# Reading the interface between a minibinder and a GxxExxY protein

The starting design is a 65-residue minibinder that lays helices 1 and 3 against a helix and neighboring loop of its target, a GxxExxY protein from Hyphomicrobiales.

Target sequence: MSEVQDIIRLLQSRRFSLTNEKKLQAEIEVELTAFGIEHEREYRLGAGSIIDFLVKDSIGAEIKLKGSKLNIFRQVERYTGFDEIKRLILVTNVPMGMPPLVNGKPVYVVNLAKAWL

Starting binder sequence: HKKLSPAQVRRIFRREFRRWYRRNKGAAAYDSLSAGEVELLLDEFMGFFGLGEDDDFDDVDDDDD

A model of the two together, with the target as the first chain:
């Protein structure tokens, strides 16, 4: 829990570019590295699934700046189905939440559009 | 570019809710729910997503129902 809270706090403490997913991924990677947070980028989970980040070998992080709420939920379902994923962070600008458990895994939604403050 | 009716959206989310509930609480727990309980829990489930009028569901897997 504290590991996830540290990541969430980091993500909420910065204003990231929200116009390009690739740029956002790169900006997040810079922050994870700067804070010494172990991570792998574009991690292959199997069956053709690639998640944007696997943090500390157990926390998936996926960035979604567009797409329908249903399609985003289906992607969260897909990722939380993998044993490597013990917890999942959805990083998004879409005004949505998630059920707190998906496939028995905790899911956290970080909405970066709140940086408008 | 077609928007689904509220009833069509609810039918889609009922299928997603059933799958989600069974995976998190068990099939027996789902099967024990009354029709009224299903509708109340579906309302709560759909509430997590903050659905609005502008949400599109153009790529729904609707062919089998």
């Amino acid at each position: 829990m504290s590991e996830v809270q540290d990541i969430i706090r980091l993500l909420q403490s910065r204003r990231f570019s929200l116009t390009n997913e690739k740029k956002l991924q790169a900006e997040i990677e810079v922050e994870l590295t700067a804070f010494g947070i172990e991570h792998e980028r574009e991690y292959r989970l199997g069956a053709g699934s690639i998640i944007d980040f696997l943090v500390k070998d157990s926390i998936g992080a996926e960035i979604k700046l567009k797409g329908s709420k249903l399609n985003i939920f289906r992607q969260v379902e897909r990722y939380t189905g993998f044993d490597e994923i013990k917890r999942l962070i959805l990083v998004t600008n879409v005004p949505m939440g998630m059920p707190p458990l998906v496939n028995g895994k905790p899911v956290y939604v970080v909405n970066l559009a709140k940086a408008w403050l | 570019h077609k928007k689904l009716s509220p009833a069509q959206v609810r039918r889609i989310f009922r299928r997603e809710f059933r799958r989600w509930y069974r995976r998190n609480k068990g099939a027996a727990a789902y099967d024990s729910l009354s029709a009224g309980e299903v509708e109340l829990l579906l309302d709560e489930f759909m509430g997590f997503f903050g659905l609005g009028e502008d949400d599109d569901f153009d790529d729904v897997d609707d062919d089998d129902d």

All structures and binding outcomes here are predictions from modeled complexes, not measurements.

The binder's Trp20, Phe45, Phe48 and Phe49 gather on a nonpolar patch around the target's Phe73 and Pro99. Nearby, binder helix 1 covers target Leu70 and forms salt bridges with Arg74 and Glu77, while the loop after helix 3 reaches target Lys69.

## Mutant 1: Phe48Ile

Problem: The binder's Phe48, in helix 3, rests against target Met98, Pro99 and Pro100 and shares a backbone hydrogen bond with Gly97. Can isoleucine take its place?

Solution: The edit is predicted to be very damaging, and the model finds no reliable placement for the binder. Isoleucine is also nonpolar, but its short, branched shape probably covers this proline-rich loop less well than a flat ring.

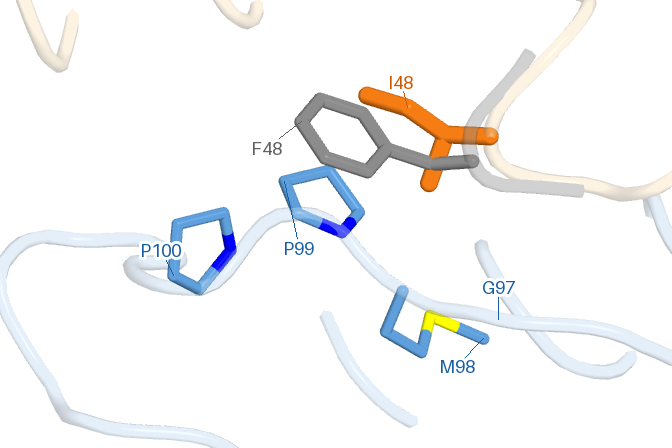
Phe48Ile beside target Gly97 to Pro100, with the old side chain gray, the new one orange and target residues blue. In every panel, a dashed line is a polar contact in that particular model; a bond that most other predictions lack is treated as absent in the text.

## Mutant 2: Phe45Trp/Phe48Gly

Problem: In binder helix 3, Phe45 touches target Phe73 and Pro99, while Phe48 lies along the target's loop. What happens when one ring grows and the other disappears?

Solution: The predicted loss is large, and the binding arrangement becomes uncertain. Glycine plausibly leaves a gap and loosens the helix, though the effects of the two edits cannot be separated.

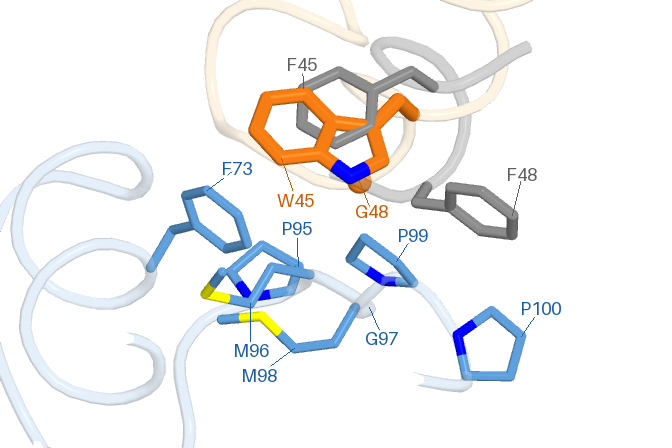
Phe45Trp/Phe48Gly laid onto the earlier design's pose, with target Phe73 and Pro95 to Pro100.

## Mutant 3: Trp20Tyr

Problem: Trp20, in binder helix 1, leans on target Phe73 and Pro99 and hydrogen-bonds to the backbone of Leu101. How does tyrosine compare?

Solution: It is predicted to be tolerated, with no clear gain, so the starting design stays. Tyr20 keeps those contacts and reaches target Val102, although binder Phe49 loses touch with target Met98 and Pro99. An aromatic ring bearing a hydrogen-bond donor seems to be what suits this site.

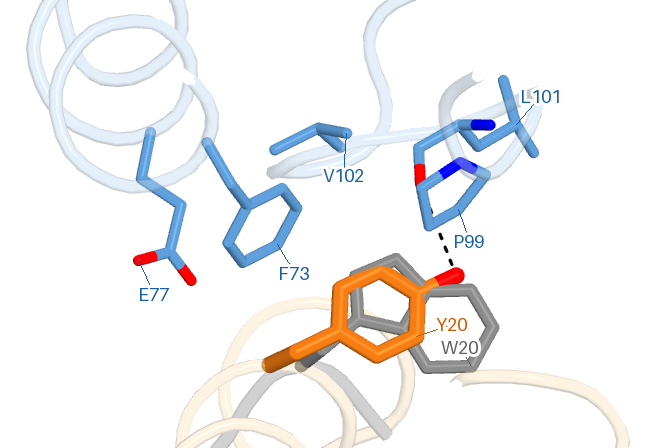
Trp20Tyr among target Phe73, Glu77, Pro99, Leu101 and Val102.

## Mutant 4: Arg19Asp

Problem: Arg19, in binder helix 1, forms a salt bridge with target Glu77 but also sits near the positive Arg74. What does reversing its charge do?

Solution: The mutant is less likely to bind, by the model. Asp19 makes no lasting target contact, and binder Phe57 leaves target Leu70. Losing the salt bridge probably costs more than is saved in repulsion.

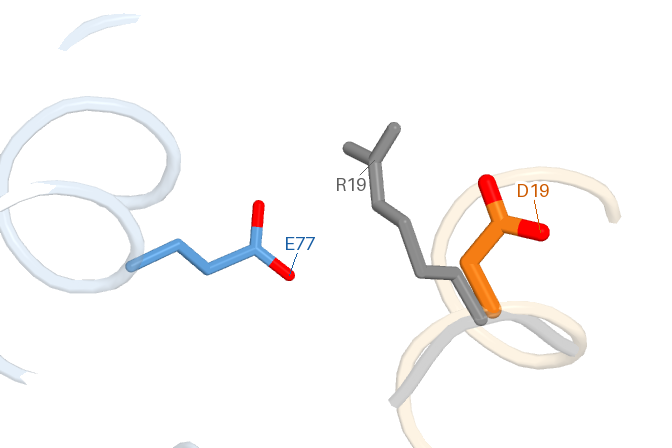
Arg19Asp with target Glu77.

## Mutant 5: Glu16Gln/Asn24Asp

Problem: In binder helix 1, Glu16 touches target Leu70 and pairs with Arg74, close to the negative Glu77. Binder Asn24 meets target Leu101 and hydrogen-bonds to the Gly104 backbone. What if acid and amide trade places?

Solution: Together the edits are predicted to be very harmful. Gln16 only grazes Leu70 and Arg74, and Asp24 hardly reaches Leu101. Aspartate's side chain cannot donate a hydrogen bond as asparagine's can, which may matter, but either edit could contribute.

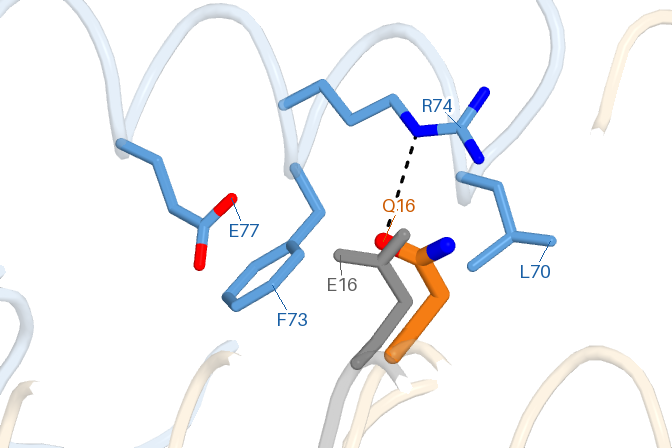
Glu16Gln with target Leu70, Phe73, Arg74 and Glu77.

## Mutant 6: Arg19Phe

Problem: Binder Arg19, the partner of target Glu77, now becomes a large, uncharged ring. Does phenylalanine suit the position?

Solution: This mutant is inferior by the score. Phe19 finds no steady partner, and binder Phe49 slips off target Met96. Aspartate and phenylalanine both lack arginine's long, positive side chain, which suggests that reaching Glu77 is useful.

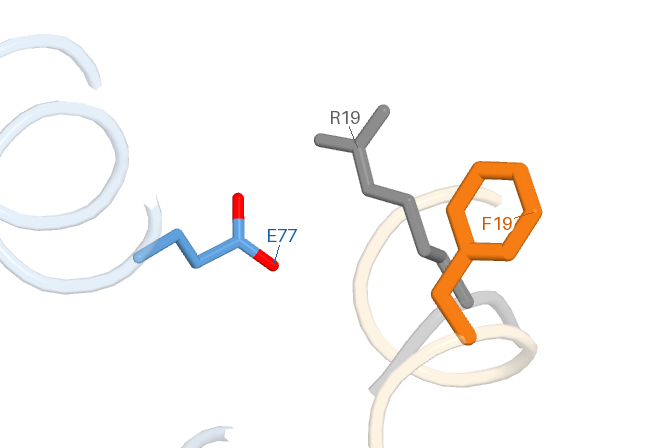
Arg19Phe with target Glu77.

## Mutant 7: Arg19Pro/Phe57Leu

Problem: Binder Arg19 pairs with target Glu77, and Phe57, in the binder's tail loop, rests on target Leu70. How do proline and leucine fare there?

Solution: By the model, the mutant is far less likely to bind, and no dependable complex emerges. Proline removes the charge and may distort helix 1, but the share due to Phe57Leu is unknown.

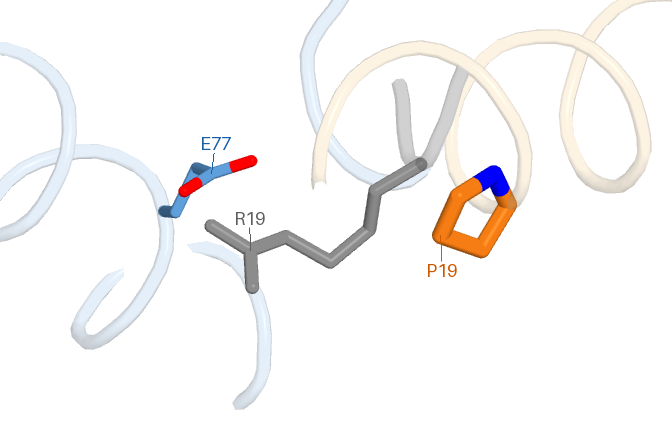
Arg19Pro laid onto the earlier design's pose, with target Glu77.

## Mutant 8: Phe45Leu

Problem: Binder Phe45 spans Phe73 on the target's helix and Pro99 on its loop. Will leucine do the same job?

Solution: The edit brings a large predicted loss and leaves the binder without a well-defined position. Nonpolar character alone appears insufficient, perhaps because leucine lacks the reach and flat face to meet both target rings.

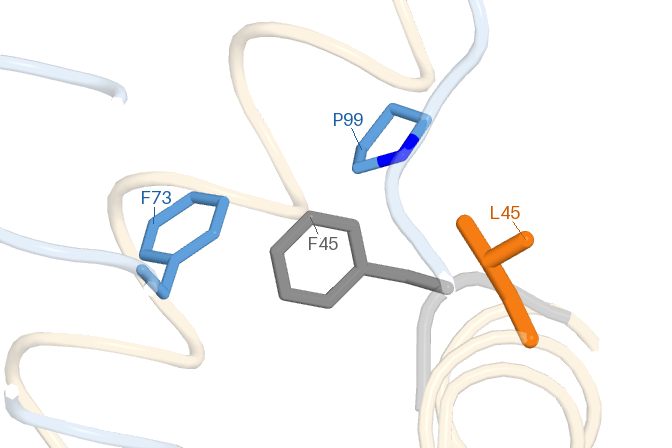
Phe45Leu with target Phe73 and Pro99.

## Mutant 9: Phe49Tyr/Asp56Ser

Problem: Phe49, in binder helix 3, nestles among target Phe73, Met96, Met98 and Pro99, and its backbone hydrogen-bonds to Lys69. Asp56, in the binder's loop, just brushes target Ser68. What follows from tyrosine and serine?

Solution: The pair is predicted to be severely damaging, and the model cannot place the binder with confidence. Burying a hydroxyl among nonpolar residues is a plausible cause, although Asp56Ser cannot be ruled out.

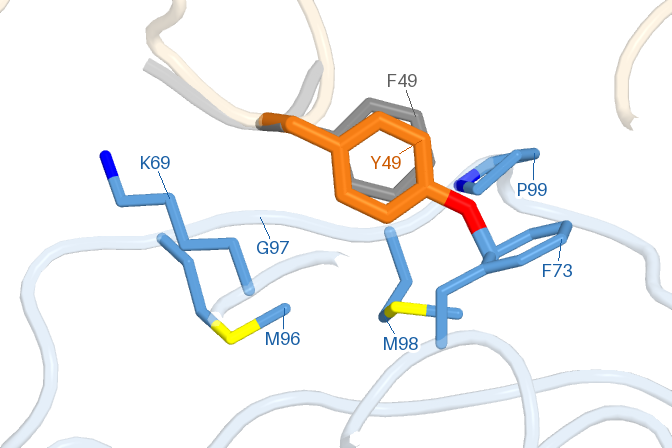
Phe49Tyr with target Lys69, Phe73 and Met96 to Pro99.

## Mutant 10: Phe13Trp

Problem: Phe13, in binder helix 1, touches only Leu70 on the target. What does the larger ring of tryptophan do here?

Solution: The edit is predicted to be helpful and is carried forward, giving a new best design so far. Trp13 keeps Leu70 and extends to target Lys69 and Phe73. This broader cover probably outweighs the packing lost by binder Asp55 and Phe57 against Lys69 and Leu70, respectively.

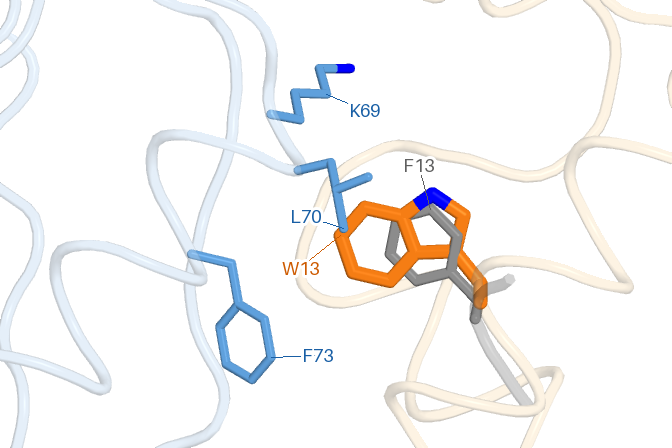
Phe13Trp with target Lys69, Leu70 and Phe73.

## Mutant 11: Phe17Gly

Problem: Phe17, in binder helix 1, has no consistent contact with the target. Does removing its side chain matter?

Solution: It causes a predicted loss against the best design so far. Gly17 also stays clear of the target, but binder Glu16 stops packing against target Leu70, and binder Trp20 against target Phe73, while binder Val60 meets Leu70. Phe17 may brace the fold, and flexible glycine may unsettle the helix.

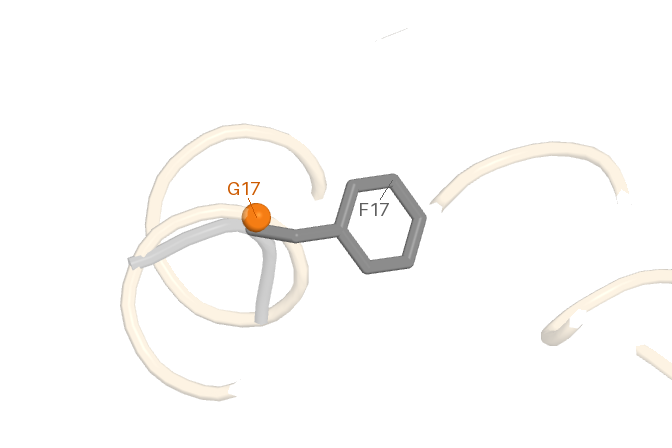
Phe17Gly, with no target residue close enough to be drawn.

## Mutant 12: Glu16Val

Problem: Binder Glu16 touches target Leu70 and bridges to Arg74, with Glu77 nearby. What happens with a small, nonpolar valine?

Solution: The edit is predicted to be harmless but offers no clear advantage, so Glu16 stays. Val16 contacts target Phe73, which binder Trp13 gives up. New packing and less repulsion from Glu77 may offset the missing salt bridge. That bridge alone is therefore unlikely to explain the Glu16Gln/Asn24Asp result.

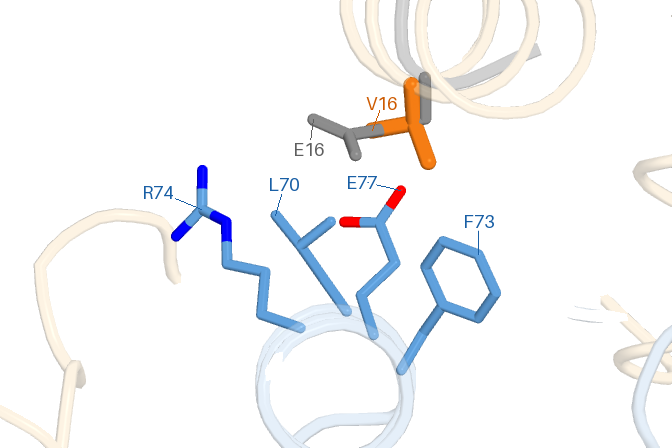
Glu16Val with target Leu70, Phe73, Arg74 and Glu77.

## Mutant 13: Ala35Pro/Gly50Gln

Problem: Ala35, in binder helix 3, makes no steady target contact. Gly50, in the following loop, only skims target Lys69 in the best design so far. What do proline and glutamine bring?

Solution: The mutant is superior by the score, and both edits join Trp13 in the best design so far. Gln50 lies against target Met96 and hydrogen-bonds to Lys69 through its backbone, while Pro35 stays off the target. Binder Asp55 and Phe57 regain their packing, though binder Asn24 loses a hydrogen bond to the backbone of target Asn103. Glutamine may anchor the loop and proline may steady the start of the helix, but neither is tested alone.

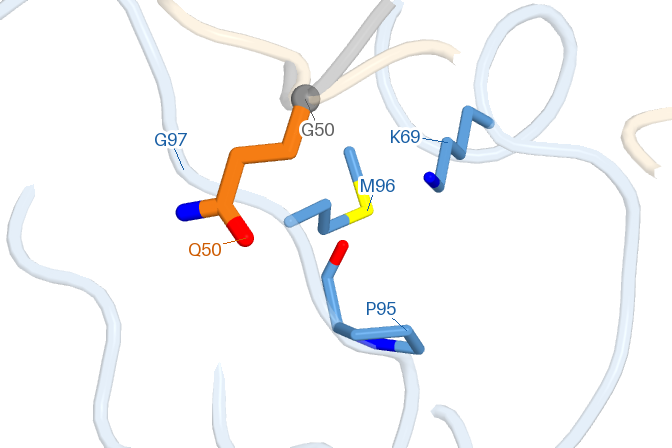
Gly50Gln with target Lys69, Pro95, Met96 and Gly97.

## Mutant 14: Leu41Ala

Problem: Leu41, in binder helix 3, has no regular partner on the target. What is the effect of trimming it to alanine?

Solution: The mutant is about as likely to bind, by the model, and is not carried forward. Ala41 remains off the interface, while binder Asn24 picks up target Val102 and the Asn103 backbone. Alanine favors helices, which may help preserve the fold.

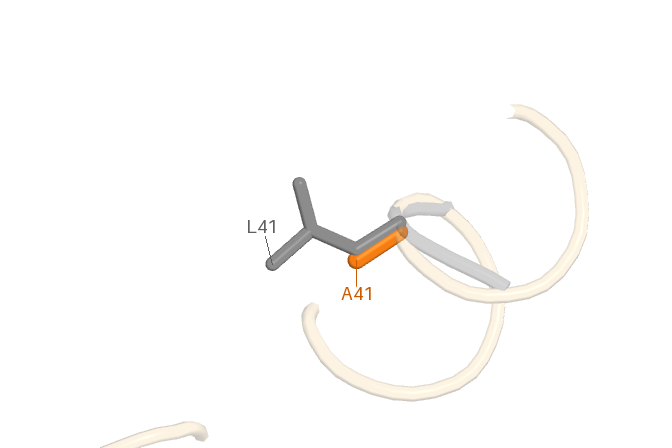
Leu41Ala, with no target residue near enough to be drawn.

## Mutant 15: Phe48Ile/Phe49Ile

Problem: Binder Phe48 and Phe49 together cover the target's loop from Met96 to Pro100, and Phe49 also meets target Phe73 and Lys69. Can two isoleucines serve?

Solution: The result is a large predicted loss. The binder shifts, Ile48 has no stable contact, and Ile49 touches only Lys69. Binder Arg23, Phe45 and Phe57 lose target Glu77, Pro99 and Leu70, respectively. The paired rings probably help seat the whole binder.

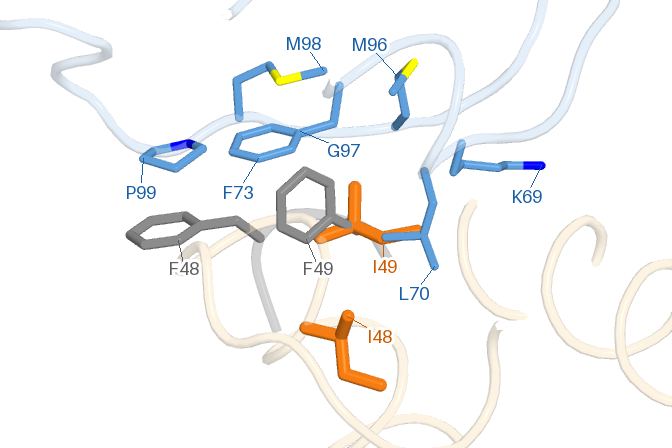
Phe48Ile/Phe49Ile with target Lys69, Leu70, Phe73 and Met96 to Pro99.

## Mutant 16: Phe48Ile

Problem: Binder Phe48 still lies along target Gly97 to Pro100. How does isoleucine fare here with Trp13, Pro35 and Gln50 present?

Solution: It is predicted to be harmful, though less so than in the starting design, and Phe48 stays. Ile48 keeps the backbone hydrogen bond and touches Gly97, Met98 and Pro99 but misses Pro100, while binder Trp20 loses target Val102. The retained edits may cushion the loss of the ring's reach.

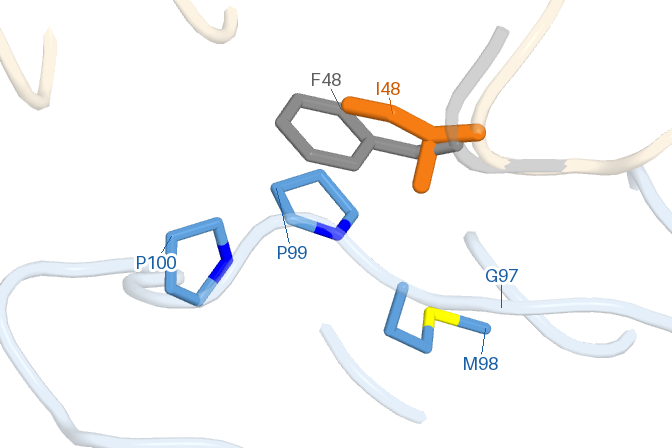
Phe48Ile with target Gly97, Met98, Pro99 and Pro100.

## The design with Phe13Trp/Ala35Pro/Gly50Gln

Mutant 13 is the best overall. By the model, it is far more likely to bind than the starting design, and its interface is predicted with confidence.

Final binder sequence: HKKLSPAQVRRIWRREFRRWYRRNKGAAAYDSLSPGEVELLLDEFMGFFQLGEDDDFDDVDDDDD

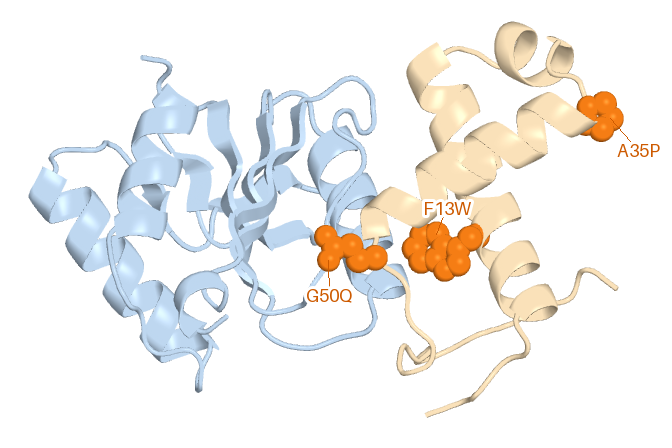
The whole final complex, with the target pale blue, the binder pale orange and side chains that differ from the start as orange spheres.

## What this target wants from a binder

The predictions favor an aromatic cluster over target Phe73 and the Met96 to Pro100 loop. That means phenylalanine at binder positions 45 and 48, and probably at 49, which is changed only alongside other edits. Position 13 favors a broad tryptophan, and position 20 accepts tryptophan or tyrosine, both able to hydrogen-bond to the target's backbone.

Around that core, the predictions favor arginine at binder position 19, facing target Glu77, and Gln50 together with Pro35. Position 16 accepts glutamate or valine, and keeping Asn24 is the cautious choice.

They argue against swapping the central rings for smaller aliphatic side chains and, less certainly, against a hydroxyl at position 49 or proline within helix 1. Residues off the interface need individual judgment: alanine is predicted to be tolerated at binder position 41, whereas glycine at position 17 is predicted to be damaging.